# Changes to a nanobody against a DUF4783 domain-containing protein

The target was a DUF4783 domain-containing protein from Salinivirgaceae.

Target sequence: MLKQIGTVLLLITAFHLHSQTALEMPKKLDLGIKKGDASIVARFFNENLEMAIEGDENIYSARQAEFVLQKFFRAHKPKSFYINHQGGKTNTSYIIGTLSTENGSFKMILLLKKSDISVKIHQLRIENE

Starting nanobody, numbered sequentially along the chain: QVQLVESGGGLVQAGGSLRLSCAASGYTSLITAYGWFRQAPGKEREGVAAMRWVGGATLYADSVKGRFTISRDKGKNTVYLQMDSLKPEDTATYYCAAQTIRSIDEGFSHWGQGTQVTVSS

Structure prediction before any mutation:
Amino acid sequence: MLKQIGTVLLLITAFHLHSQTALEMPKKLDLGIKKGDASIVARFFNENLEMAIEGDENIYSARQAEFVLQKFFRAHKPKSFYINHQGGKTNTSYIIGTLSTENGSFKMILLLKKSDISVKIHQLRIENE
Amino acid sequence: QVQLVESGGGLVQAGGSLRLSCAASGYTSLITAYGWFRQAPGKEREGVAAMRWVGGATLYADSVKGRFTISRDKGKNTVYLQMDSLKPEDTATYYCAAQTIRSIDEGFSHWGQGTQVTVSS
Repeated sequence: MLKQIGTVLLLITAFHLHSQTALEMPKKLDLGIKKGDASIVARFFNENLEMAIEGDENIYSARQAEFVLQKFFRAHKPKSFYINHQGGKTNTSYIIGTLSTENGSFKMILLLKKSDISVKIHQLRIENE
Repeated sequence: QVQLVESGGGLVQAGGSLRLSCAASGYTSLITAYGWFRQAPGKEREGVAAMRWVGGATLYADSVKGRFTISRDKGKNTVYLQMDSLKPEDTATYYCAAQTIRSIDEGFSHWGQGTQVTVSS
């Protein structure tokens, strides 16, 4: 930590950035992805969300999105999920990760938002690597 | 990084049509929306049309509704602006722009170099 006048400004900025740390991915959501459990993941779906999986894209209700994700997980059983990048603000987080499955690797992109007491998925994309 | 390259601009008579193209390359899987903007000499850059990457929802400036159409070819990572019934006041440099997941809720963060559209009477 710098101690000069420029250090004070930098320190205030650092505290501000620290207090605005990106919204962390819930552990249950991470588990649901790693297990390929669409019903667990769907508990985090916003009422409506943007979803794109292997060229199938739309704005889905949470229930519709669950069925789409379940179909994907059944065709591509997950083995692991590695977060390559993440960032965002206090109430918003983007996550870019690699989903390794029994028959291929996929780029998985999530947009998470916090409203009140819950964290919701507003966007989910899965693409071939 | 995302790169955007516009093409299809030119000189056209009033009442005519042009189709602009925007080819996206690089880390395009992060793109969440495309937009077309324009800037005439001495004026501020203004939004013309936008499209969500997922679901294809579109938004148009009132001045171009019914005359301009934004569309995409997802297989080619290309976005188009079909401009019909062109007017002299549509004369501007047209820019393609992209919003990415990293800048969600902040607007468009990546821009092309622009293509000139000139509409003569």

All structures and outcomes here were predicted rather than measured, and real binding may differ.

## Round 1: R102→F

R102, in the binder's CDR3 loop, lay against target Y94. Changing it to phenylalanine was predicted to be unfavorable for binding, and the starting design was kept. The variant could not be placed reliably on the target, so no contacts were available to explain the loss.

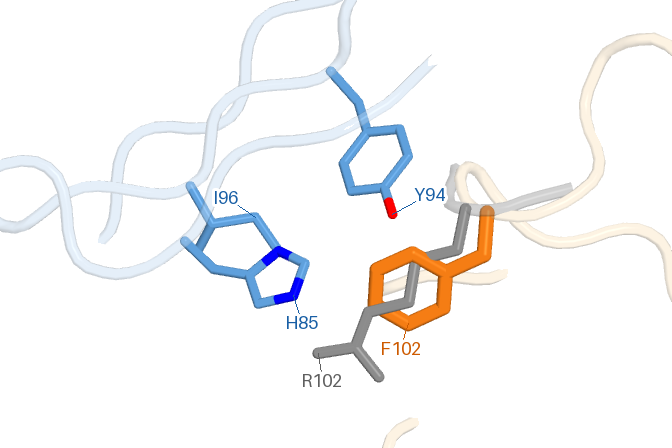
R102→F near target H85, Y94 and I96, with the old side chain in gray, the new one in orange and target residues in blue. In every panel, a dashed line is a polar contact in that particular model; only those that persist from model to model count as bonds in the text.

## Round 2: L30→R

The binder's L30, in CDR1, made a hydrophobic contact with target I96. In the prediction, arginine seemed to strongly disfavor complex formation, so leucine stayed. No dependable binding arrangement emerged, perhaps because a charged group was costly to bury against a nonpolar side chain.

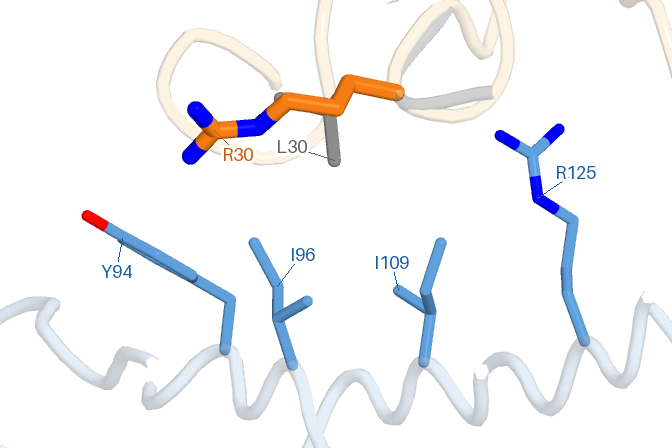
L30→R laid onto the earlier design's pose, with target Y94, I96, I109 and R125.

## Round 3: I104→F

In CDR3, the binder's I104 rested on target L111. With phenylalanine there, the design was predicted to bind about the same, and the change was not adopted. The ring reached target T92 and K113 as well as L111, but the wider contact apparently brought no net benefit.

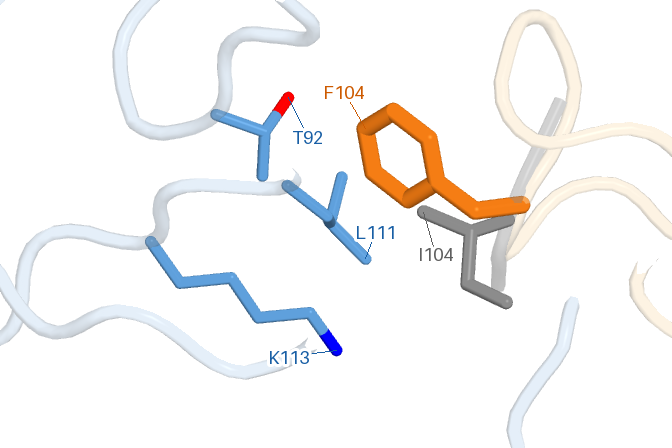
I104→F with target T92, L111 and K113, the old binder laid onto the new pose.

## Round 4: A57→S

The binder's A57, in CDR2, had no consistent contact with the target. For serine, the model expected binding to rise, and the change was carried forward. S57 found no regular partner either, so the contacts did not explain the gain.

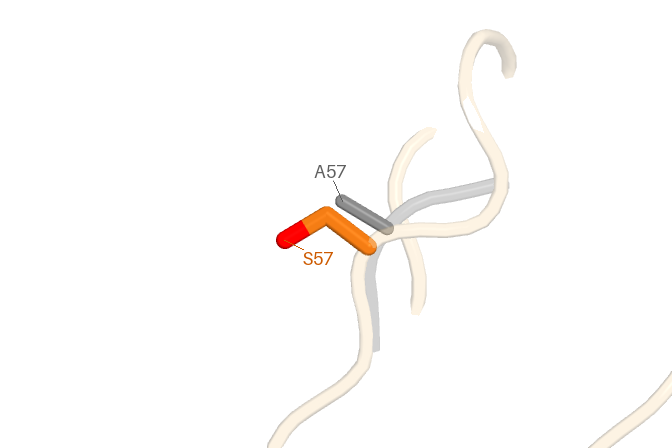
A57→S, with no target residue close enough to be drawn.

## Round 5: W53→R and R102→M

The binder's W53, in CDR2, lay across target A52, Q123 and R125, while its R102 leaned on target Y94. Together, arginine at 53 and methionine at 102 amounted to a predicted upgrade to binding, and both were kept.

The binder shifted, and its R53 formed salt bridges with target E57 and E127, although it sat near the like charge of target R125. M102 preserved the contact with target Y94. Binder S29 gained contact with target E127, and binder L30 and I101 with target I109, while framework K74 lost its salt bridge to target E57. Pairing with the acidic residues plausibly outweighed the repulsion, but neither change was tried alone, so the credit could not be assigned.

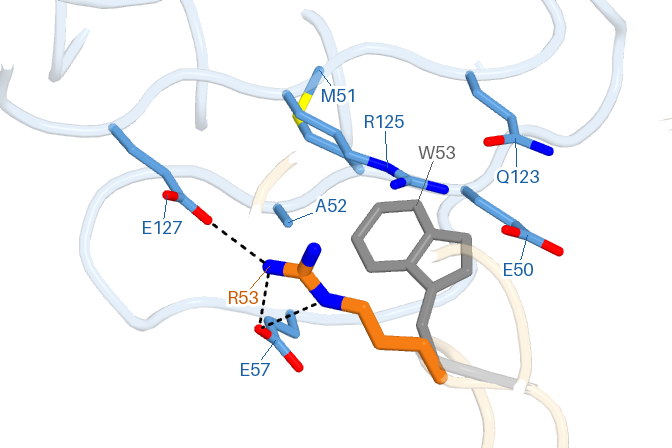
W53→R among target residues including A52, E57, Q123, R125 and E127.

## Round 6: I104→L

The binder's I104, still against target L111, was replaced by its isomer leucine. This was computed to be favorable for binding and became part of the best design so far. L104 settled against target G88, K89, T92, S93 and Y94, and the neighboring binder residue D105 gained a hydrogen bond to target Q123. Leucine branches farther from the backbone than isoleucine, a shape that probably suited this strand surface better.

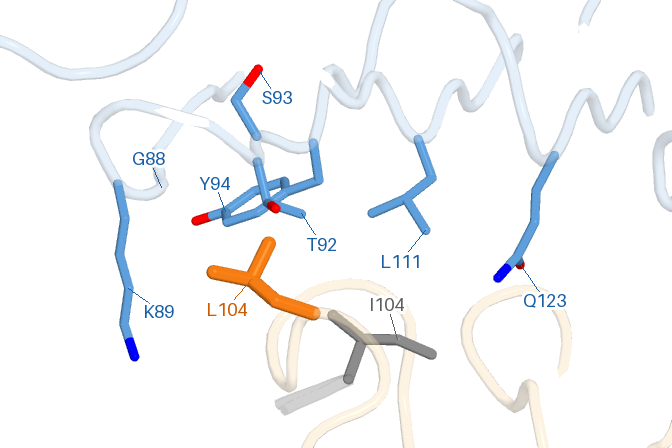
I104→L with target G88, K89, T92, S93, Y94, L111 and Q123.

## Round 7: V54→H

V54, in the binder's CDR2, nestled against target E50, E57 and N58. Relative to the best design so far, histidine was predicted to strongly disfavor complex formation, and valine was retained.

H54 met target G55 and E127 instead, in a shifted pose. Binder R53 and R72 lost their salt bridges to target E57, and binder I101 left target I109. New contacts joined binder Y27, L30 and R52 to target H85, Y94 and E57, respectively, but did not compensate. The larger, polar ring probably did not fit where valine had, displacing the surrounding interface.

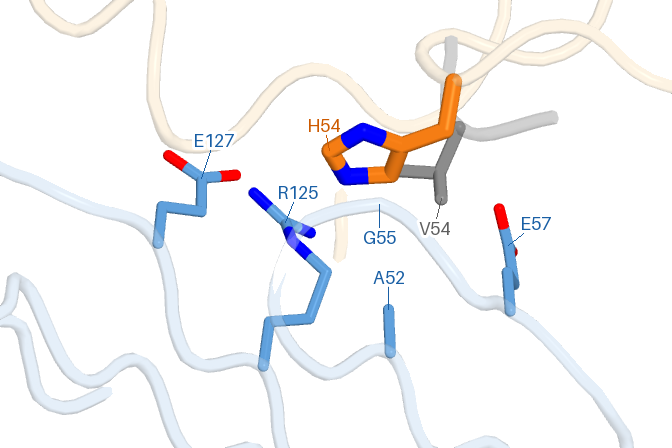
V54→H with target A52, G55, E57, R125 and E127, the old binder laid onto the new pose.

## Round 8: T32→D

The binder's T32, in CDR1, only grazed target Q123 and R125. The aspartate variant was expected to bind about as well as the best design so far and was set aside. D32 formed a salt bridge with target R125, and binder L30 gained a backbone hydrogen bond to the same residue. The cost of stripping water from the charged groups may have canceled the attraction.

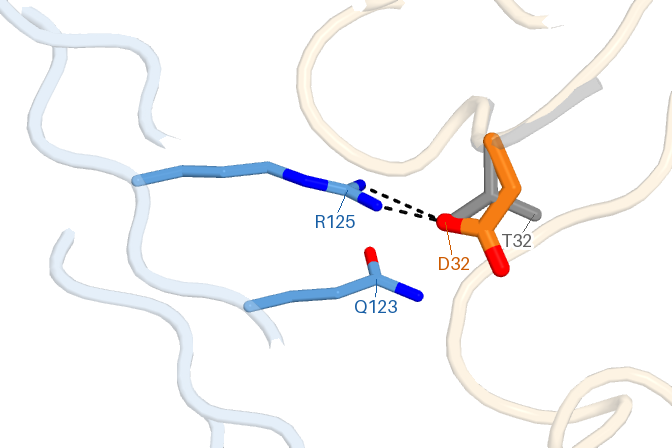
T32→D beside target Q123 and R125.

## Round 9: S29→Y and T32→L

Within CDR1, the binder's S29 made a backbone hydrogen bond to target R125, and its T32 brushed target Q123 and R125. For tyrosine and leucine together, the model expected binding to fall sharply, and neither was kept.

Y29 preserved the backbone bond and L32 only skimmed target Q123, but binder L104 came away from target G88, K89 and S93. Added bulk in CDR1 may have disturbed the seating of CDR3, although either change or both could have been responsible.

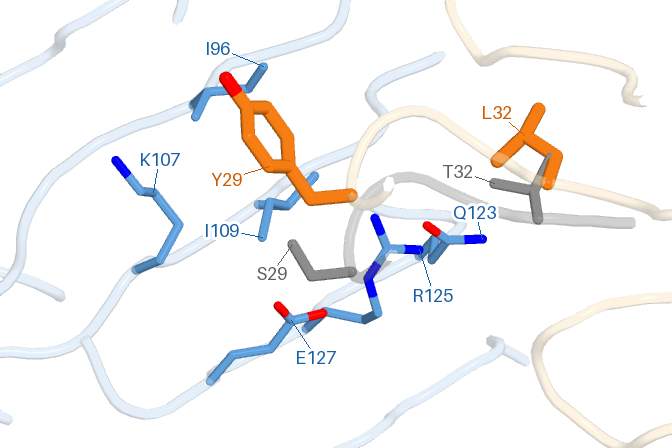
S29→Y and T32→L with target I96, K107, I109, Q123, R125 and E127.

## Round 10: L104→S

The binder's L104 covered target G88, K89, T92, S93 and Y94. Serine represented a large downgrade to predicted binding, so leucine remained. S104 held no lasting contact with the target. The backbone hydrogen bond from binder I31 to target R125 disappeared, as did the bond from binder D105 to target Q123. A small, polar side chain presumably could not replace leucine's nonpolar surface.

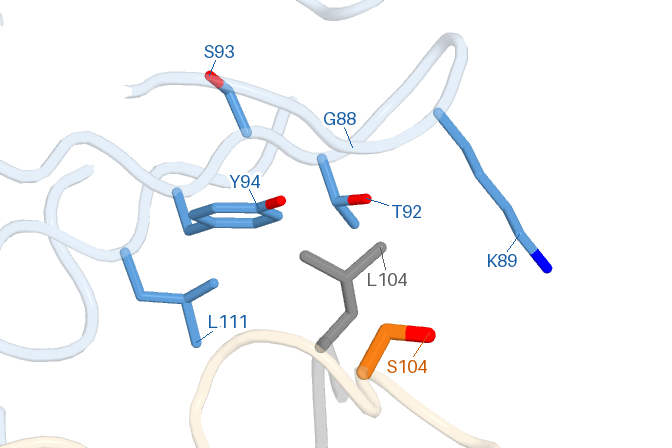
L104→S with target G88, K89, T92, S93, Y94 and L111.

## Round 11: R52→K

R52, in the binder's CDR2, formed a salt bridge with target E50. Lysine was modelled as unfavorable for binding and was not adopted. K52 kept the salt bridge and binder R53 gained contact with target R125, but binder I31 lost its backbone hydrogen bond to that residue. Charge alone seemed insufficient, suggesting that arginine's reach or its flat, hydrogen-bonding head also mattered.

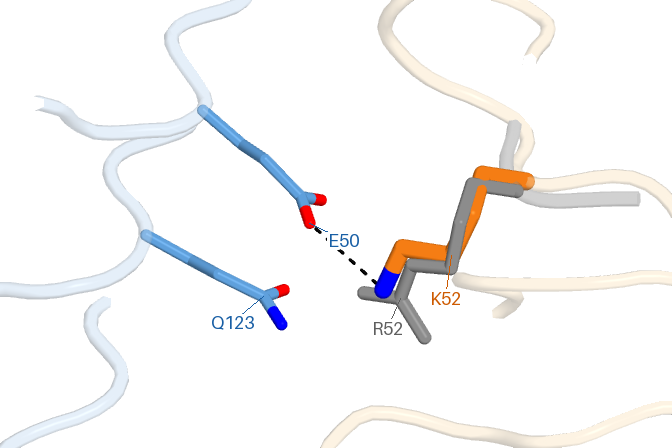
R52→K near target E50 and Q123.

## Round 12: S109→D

The binder's S109, in CDR3, had no persistent partner on the target. In the prediction, aspartate seemed to favor complex formation over the best design so far, and it was carried forward. D109 also lacked a stable target contact, leaving the improvement unexplained.

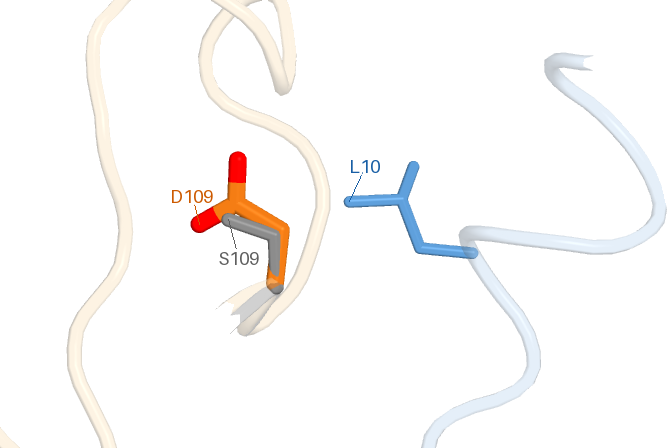
S109→D with target L10, the old binder laid onto the new pose.

## Round 13: R52→L

The binder's R52, paired with target E50, was changed to leucine. The variant was predicted to bind far worse than the best design so far, and arginine stayed. L52 lost the salt bridge and established nothing in its place. Taken with the milder loss for lysine, this suggested that the position needed a positive charge, preferably from arginine.

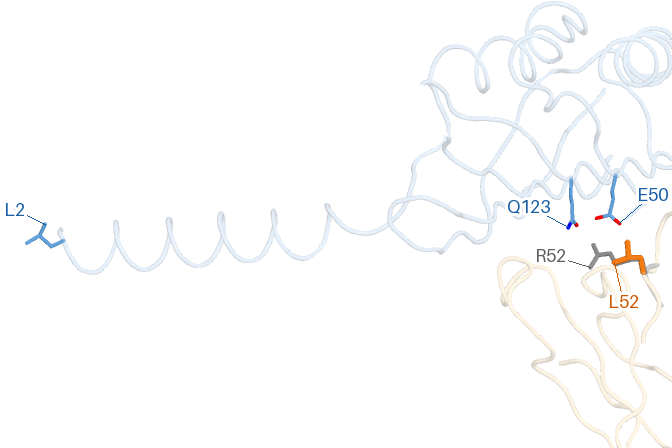
R52→L near target L2, E50 and Q123.

## Round 14: T32→S and D109→I

The binder's T32 made only glancing contact with target Q123, and its D109 had no regular target partner. For serine and isoleucine together, the model expected a steep fall in binding, and both were discarded.

S32 formed a hydrogen bond with target R125, as did the backbone of binder L30. However, the binder moved, and its L104 parted from target G88, K89 and S93. Removing the previously favorable aspartate may have contributed, but the two effects could not be separated.

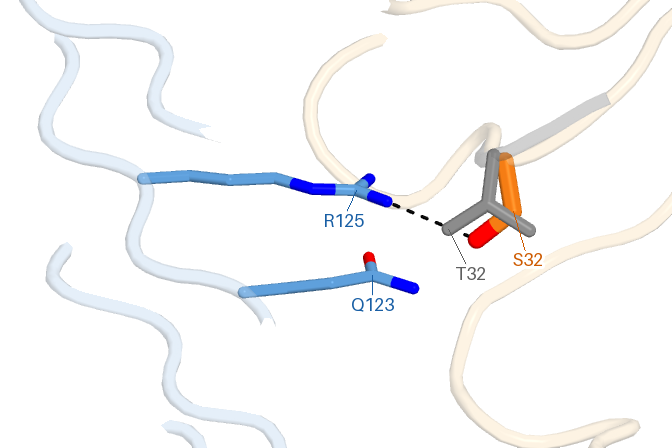
T32→S beside target Q123 and R125.

## Round 15: L59→M

L59, in the binder's CDR2, just reached target L2. Methionine counted as a neutral change for predicted binding, and leucine was left in place. M59 made no sustained contact with the target, suggesting that the original light touch had contributed little.

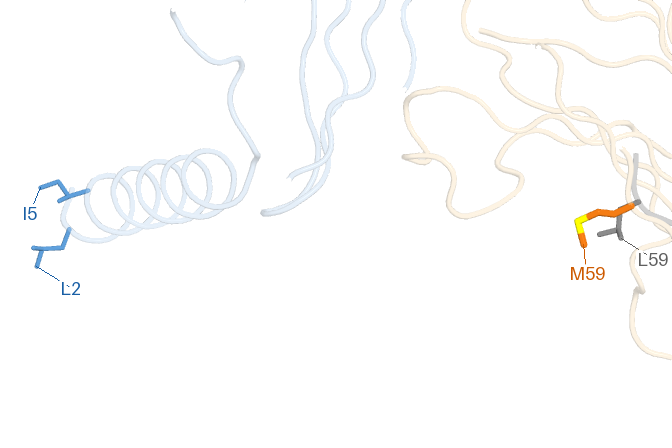
L59→M near target L2 and I5.

## Round 16: L104→A

The binder's L104 sat against target G88, K89, T92 and S93. Alanine was predicted to be unfavorable for binding and was not kept. In a shifted pose, A104 touched only target T92, while binder D105 and E106 came to rest against target K113 and K89, respectively. Like serine, alanine was probably too short to cover the patch, though its nonpolar character or the new contacts may have softened the loss.

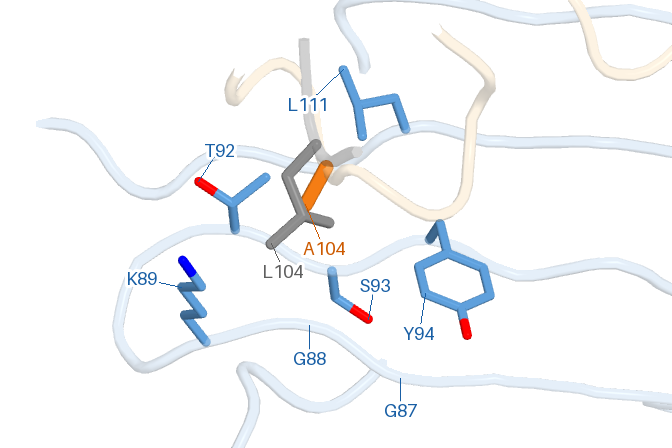
L104→A with target G87, G88, K89, T92, S93, Y94 and L111.

## The final design and the target's preferences

The best design overall came from round 12 and carried W53→R, A57→S, R102→M, I104→L and S109→D. It was predicted to bind far better than the starting nanobody, and its interface was modelled with confidence.

Final sequence: QVQLVESGGGLVQAGGSLRLSCAASGYTSLITAYGWFRQAPGKEREGVAAMRRVGGSTLYADSVKGRFTISRDKGKNTVYLQMDSLKPEDTATYYCAAQTIMSLDEGFDHWGQGTQVTVSS

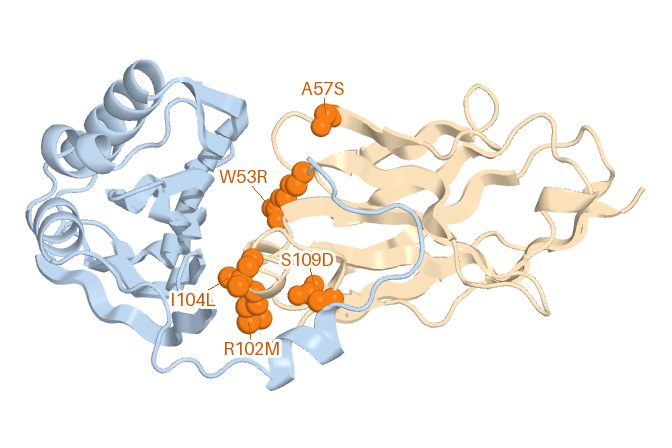
The whole final complex, with the target in pale blue, the binder in pale orange and side chains that differ from the start as orange spheres.

The predictions favored arginines facing the target's acidic residues: binder R52 paired with target E50, R53 with target E57 and E127, and framework R72 with target E57. Other polar links joined binder S29 to target K107 and R125, D105 to target Q123, and E106 to target K89.

They also favored aliphatic side chains of matching size and shape, most clearly binder L104 on target G88, K89, T92 and S93, along with L30 on target I96 and the compact V54 beside target E50, E57 and N58. Binder I101 covered target Y94, I109 and L111, and binder A50 and F108 met target L2. Binder M102 lay on target Y94, though it was favored only as part of a pair with R53. Serine at binder position 57 and aspartate at 109 were preferred without any evident contact.

The predictions argued against arginine at binder position 30, lysine or leucine at 52, histidine at 54, phenylalanine at 102, small residues at 104, and added bulk at 29 and 32 together. An extra salt bridge or hydrogen bond did not by itself improve predicted binding, and every variant that loosened leucine's contacts at 104 fared worse.